User: The target is a DUF5615 domain-containing protein.

Target sequence: MLKFLVDECTGAKVSDALSKDGFSAEYVGRIMKGARDERVLQKALEEEKILITNDKDFGEIIYRKGKPHAGVILLRLEKDFPEDRISTIRSIIEELDRETLNQKFIVASEKGVRVRP

Starting minibinder sequence: NRTIDYMEDVLEEIAFFVGIYNELLDEYAAAGYKSPEIKARIELAGTLINMAIAEYARLKAKLERELQ

Co-folded model of the target and the binder:
Amino acid sequence: MLKFLVDECTGAKVSDALSKDGFSAEYVGRIMKGARDERVLQKALEEEKILITNDKDFGEIIYRKGKPHAGVILLRLEKDFPEDRISTIRSIIEELDRETLNQKFIVASEKGVRVRP
Amino acid sequence: NRTIDYMEDVLEEIAFFVGIYNELLDEYAAAGYKSPEIKARIELAGTLINMAIAEYARLKAKLERELQ
């Protein structure tokens, strides 16, 4: 089963929608309000959850600082309302299998989806 | 044009990993060129840059065919 941690900046509506879809989804603003990015990433790793975030700084944490993760979806939407975020995430889940999502750094925009090890 | 838009995304990715690569080179030098962990991250960033450059070249070829 896919498990998600939704970053504070991404919003509770995203985690609520994923929970309604039948996934395990938690919201940082509910369980870890104000937590630093590295702590959020560590929590996601410990719980084997894919982190969903709008915060580009996670790329630096992973690729420059070398911090491990269980998967990240970085949203880079020009039209960035909660429903746009939800629609994008649902499309990613439908189009990519669990092996592709697991432990990958995914960048999603209106222009496409890029998957990085 | 979707191909052009995607090429712009790939250029941004190249710039991101080049920035990472350069910062890691500075960190590696500061560690006396002795950190296997930093060296491995440099190599990964370099691989990701090369992959993105190859993708850009494929998209450029695709764009040239579309404009015929």

All structures and binding effects here are computed by a model, not measured.

The first variant is L48E. The binder's L48, on helix 2, rests against target Y63 and P117. Does the change make the association less stable?

Advisor: Yes, it is predicted to be far less stable, and no reliable bound arrangement emerges. A charged carboxylate is probably a poor match for the tyrosine and proline rings that leucine covers.

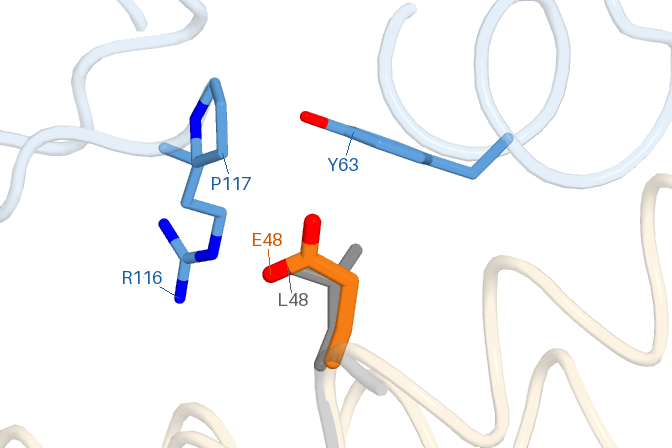
L48E near target Y63, R116 and P117, with the old side chain gray, the new one orange and target residues blue. Dashes in these pictures mark polar contacts in a single prediction; only those that persist from model to model count as bonds in the text.

User: On binder helix 1, D9 hydrogen-bonds to target S109 and forms salt bridges with K111 and R114, while E27 pairs with target R64. Is a variant with D9E and E27D a stronger or weaker binder?

Advisor: Much stronger, by prediction, so it becomes the parent sequence. E9 keeps the S109 and R114 interactions and touches K111 without the salt bridge, while D27 still pairs with R64. The new lengths may place the same charges more comfortably, but neither change can be credited alone.

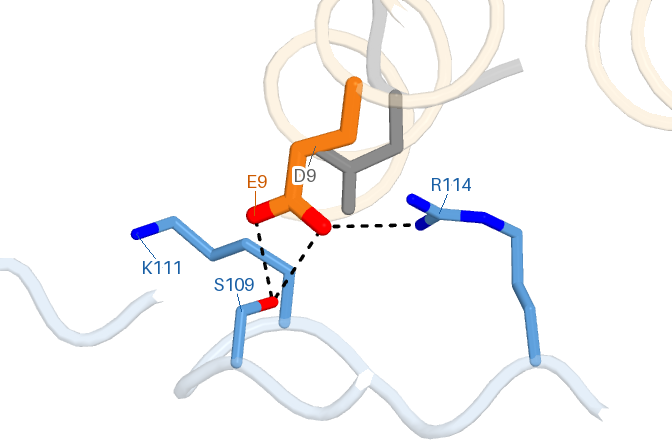
D9E with target S109, K111 and R114.

User: Binder F16, on helix 1, lies against target G59. Briefly: F16M and binding?

Advisor: No real effect is predicted, so F16 stays. Methionine makes no lasting target contact. Elsewhere, binder I20 loses target E60 and binder R2 gains a hydrogen bond to the backbone of target E110, so the differences may offset each other.

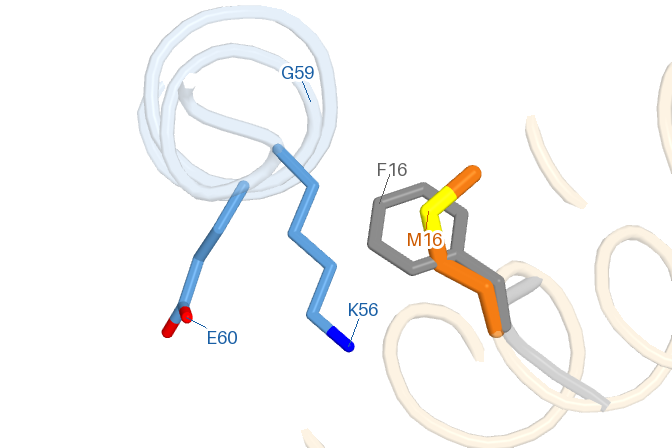
F16M with target K56, G59 and E60.

User: Binder E23, on helix 1, leans on target R64 and forms a salt bridge with it. Does the E23H variant lose affinity?

Advisor: No, predicted affinity is preserved, and the parent sequence is unchanged. Histidine touches R64 without the salt bridge, suggesting that this charge pair adds little.

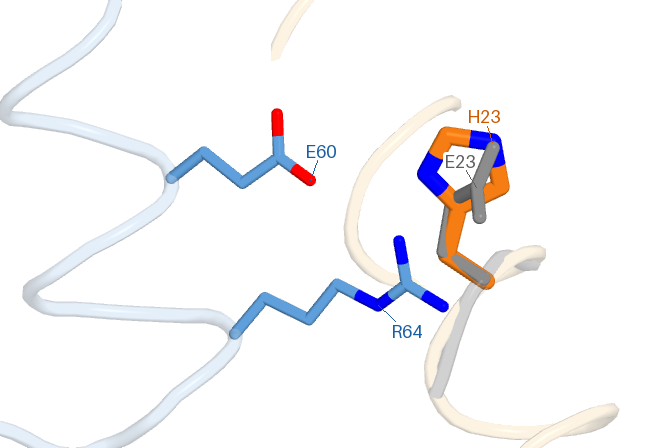
E23H with target E60 and R64.

User: Binder R41, on helix 2, hydrogen-bonds to the backbone of target R64 and K65 and touches K65 and G66. Could you tell me whether R41W makes this a weaker binder?

Advisor: Yes, a far weaker one in the model, so R41 stays. Tryptophan contacts target Y63 and G66 but makes neither hydrogen bond. Its rigid ring probably cannot replace arginine's flexible reach and multiple donors for backbone carbonyls at the end of a target helix.

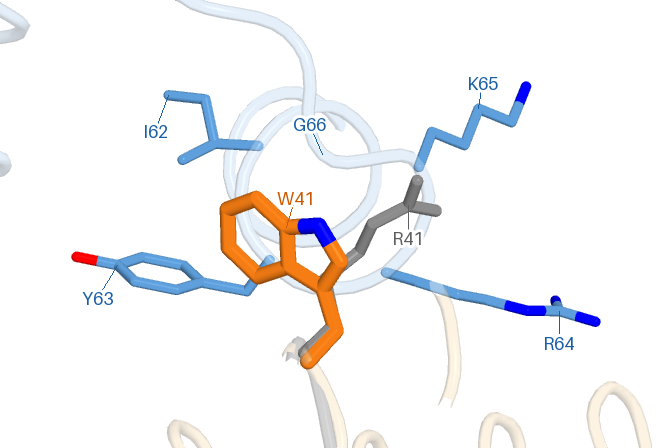
R41W with target I62, Y63, R64, K65 and G66.

User: Binder D27 forms a salt bridge with target R64. After D27W, how well does the design bind?

Advisor: It is expected to bind less well, so D27 is kept. Tryptophan only grazes R64, and losing the charge pair is a likely cause. Farther away, binder E9 loses target S109 and K111, and binder E12 loses its salt bridge to target R76.

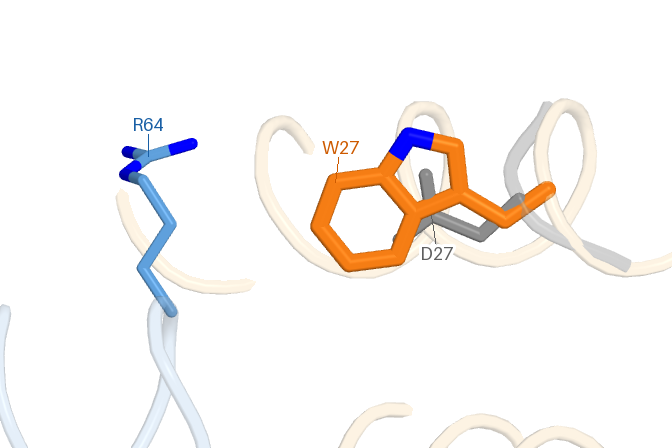
D27W beside target R64, with the old binder laid onto the new pose.

User: Binder L44, on helix 2, sits against target Y63. Does L44R make the association less stable?

Advisor: No, computed stability is about the same, and L44 remains. Arginine keeps the Y63 contact, probably through its hydrocarbon stem, and hydrogen-bonds to the backbone of target P117. Losses elsewhere, including the salt bridge from binder E13 to target R116, may cancel the gains.

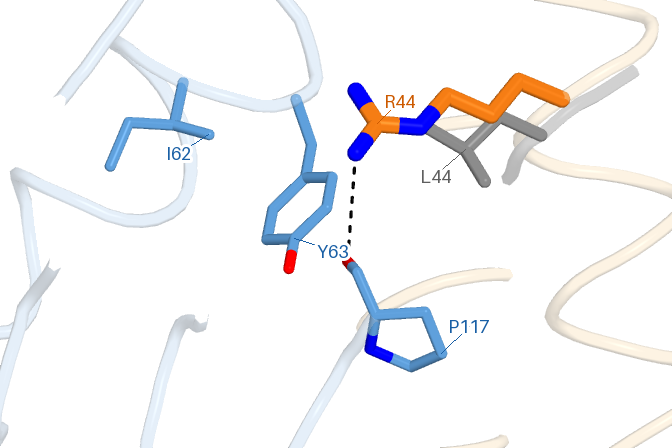
L44R with target I62, Y63 and P117.

User: E23G removes the binder side chain that touches and pairs with target R64. Is this variant stronger or weaker than the parent sequence?

Advisor: Stronger, according to the prediction, and E23G is carried forward. The glycine's backbone now hydrogen-bonds to R64. Histidine also removes the charge but brings no benefit, so the gain plausibly comes from giving R64 room to approach the main chain.

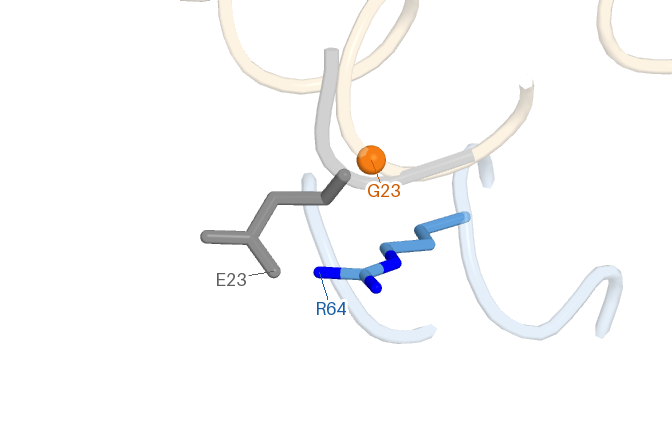
E23G with target R64.

User: Binder Y6, on helix 1, now touches target K111, G112 and R114, while binder R41 holds the backbone of target R64 and K65. Briefly: Y6D plus R41D, and binding?

Advisor: The pair severely impairs predicted binding, with no dependable placement on the target, and neither is kept. Aspartate cannot donate arginine's hydrogen bonds, which makes R41D a reasonable suspect, although this variant does not separate the two changes.

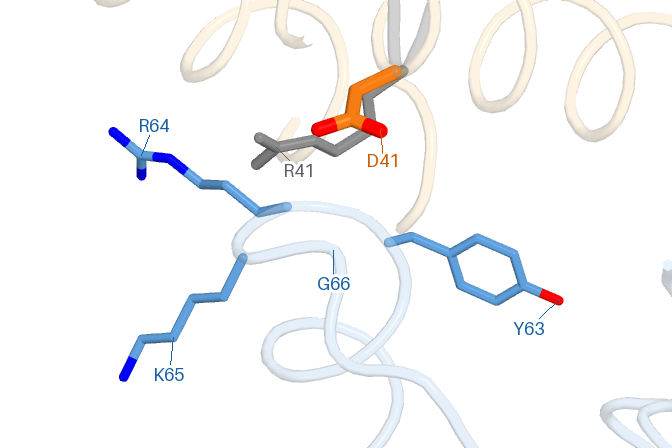
R41D near target Y63, R64, K65 and G66, with the variant laid onto the earlier design's pose.

User: Binder L24, on helix 1, rests on target R64. Does the L24F variant lose affinity?

Advisor: Yes, a great deal of predicted affinity is lost, so L24 stays. Phenylalanine still touches R64, but distant contacts change: binder D5 leaves target K111 and sits near the like-charged target E78, and binder E9 loses its bond to target S109. The larger ring may disturb how the whole helix sits.

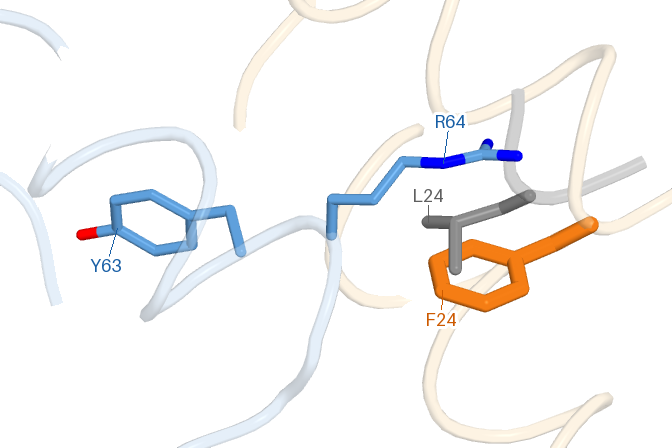
L24F with target Y63 and R64.

User: Binder I20, on helix 1, nestles among target E60, Y63 and R64, and binder D27 pairs with R64. I wonder whether I20W together with D27Q makes a weaker binder.

Advisor: Yes, a much weaker one is predicted, and both are dropped. The binder shifts on the target, with W20 touching Y63 and R64 but not E60, and Q27 finding no stable partner. Crowding at position 20 and the missing charge at 27 could each contribute.

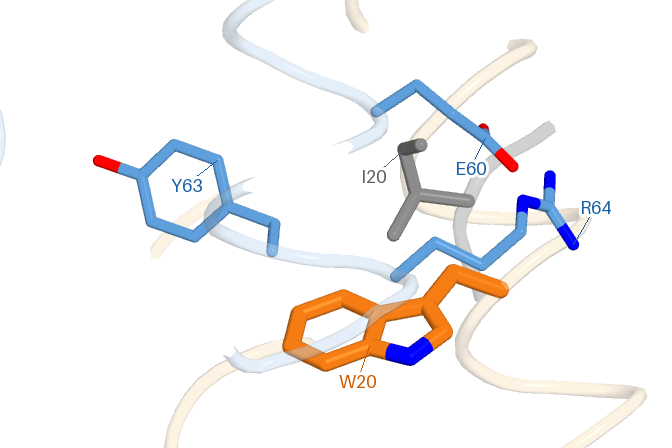
I20W with target E60, Y63 and R64.

User: Y6E replaces the binder ring lying against target K111, G112 and R114. How well does the design bind afterward?

Advisor: Probably about as well as before, the model suggests, and Y6 is retained. Glutamate only brushes K111. Binder E8 gains a salt bridge to K111 as binder E9 loses its own to R114, which may be a roughly even trade.

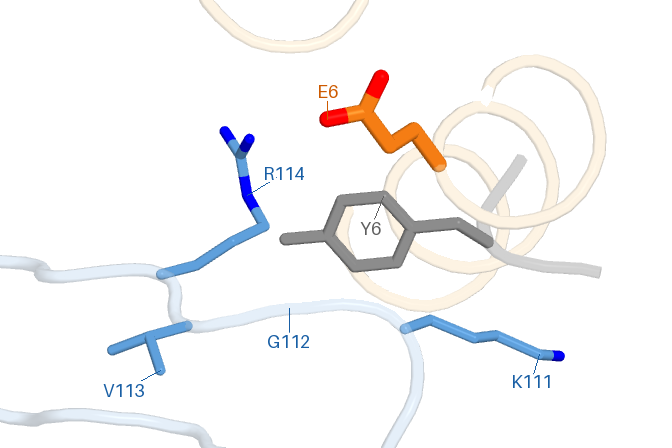
Y6E with target K111, G112, V113 and R114.

User: Y6Q puts a neutral amide in place of that same tyrosine. Does it make the association less stable?

Advisor: No, modelled stability is about the same, so the parent sequence stands. Glutamine has no persistent target contact. Binder E8 again pairs with target K111, while binder E9 and E13 lose salt bridges to target R114 and R116, respectively. The tyrosine appears dispensable, which adds to the suspicion of R41D in the earlier pair.

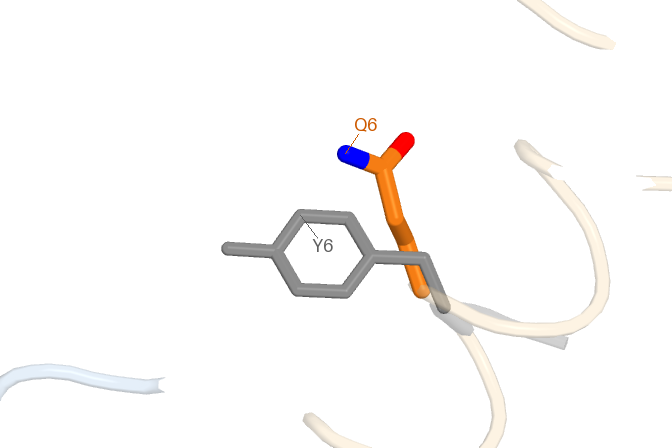
Y6Q, with the old binder laid onto the new pose.

User: In the parent sequence, binder L48 contacts target Y63, R116 and P117. Is the L48V variant a stronger or weaker binder?

Advisor: It is predicted to be stronger and becomes the parent sequence. Valine keeps all those contacts, while binder L44 now reaches P117 and binder M51 reaches R116. A smaller side chain that is still nonpolar, unlike glutamate, may let helix 2 settle closer.

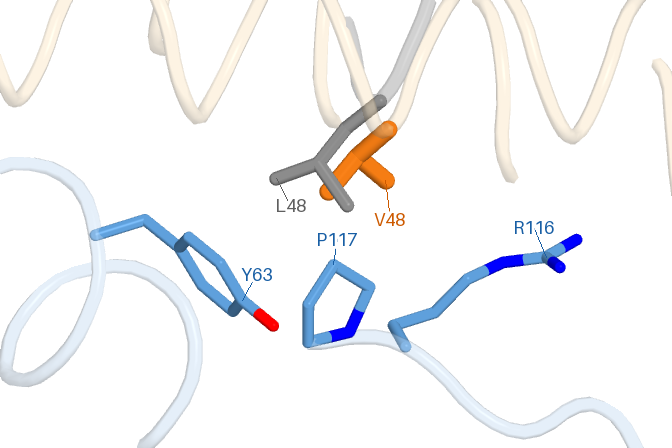
L48V with target Y63, R116 and P117.

User: Binder L44 now touches both Y63 and P117 of the target. Briefly: L44Y and binding?

Advisor: It impairs predicted binding, so L44 stays. Tyrosine keeps both contacts and adds a hydrogen bond to the P117 backbone, so the contacts do not explain the decline. A rigid ring may be harder to accommodate here than leucine or flexible arginine.

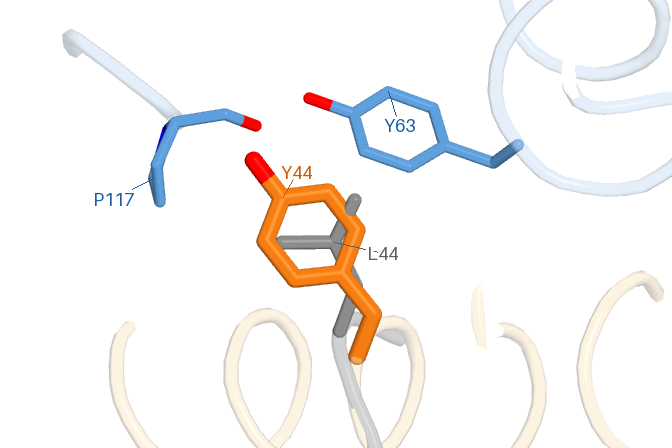
L44Y with target Y63 and P117.

User: Binder A52, on helix 2, only just reaches target R116. Does the A52Y variant lose affinity?

Advisor: Yes, computed affinity falls, and A52 is kept. Tyrosine meets target P117, while binder Y6 loses target K111, G112 and R114. Since Y6 is replaceable, that loss is an incomplete explanation; the added bulk may alter the overall fit.

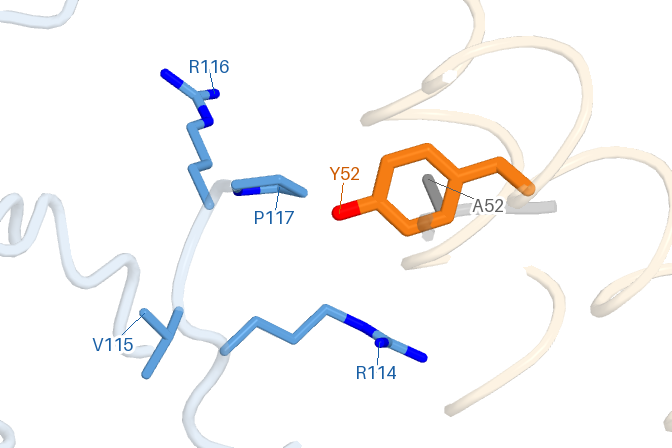
A52Y with target R114, V115, R116 and P117.

User: Which design comes out best, and what does this target want from a binder?

Advisor: The best carries D9E, E23G, E27D and L48V, and is predicted to bind far better than the start.

Its sequence: NRTIDYMEEVLEEIAFFVGIYNGLLDDYAAAGYKSPEIKARIELAGTVINMAIAEYARLKAKLERELQ

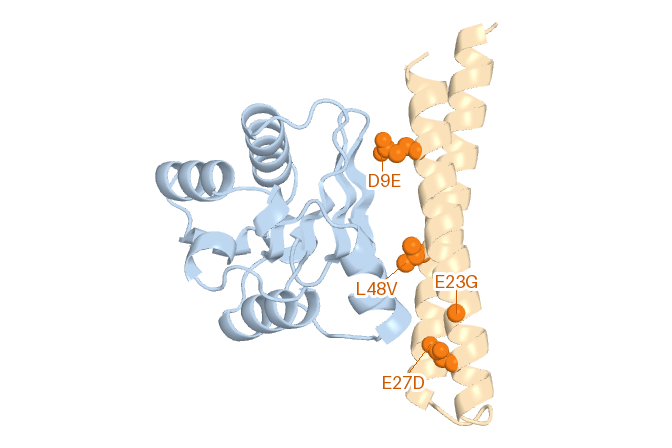
The whole final complex, with the target pale blue, the binder pale orange and side chains that differ from the start as orange spheres.

The predictions favor a close fit around target Y63 and R64. On the binder, that means arginine at 41 to bond with the backbone of target R64 and K65, an acidic residue at 27 to pair with R64, and glycine at 23 to let R64 reach the main chain. Aliphatic side chains at binder positions 20, 24, 44 and 48 supply the packing, with valine preferred to leucine at 48, beside target P117.

Acidic binder residues at 9 and 13 complement target R114 and R116, although individual salt bridges there appear exchangeable. Binder positions 6 and 16 tolerate the single changes tried, and 44 accepts arginine.

The predictions argue against a negative charge at binder position 48, replacing R41, and introducing aromatic bulk at 24, 27, 44 or 52, and possibly at 20. On this surface, making room tends to fare better than adding a larger side chain.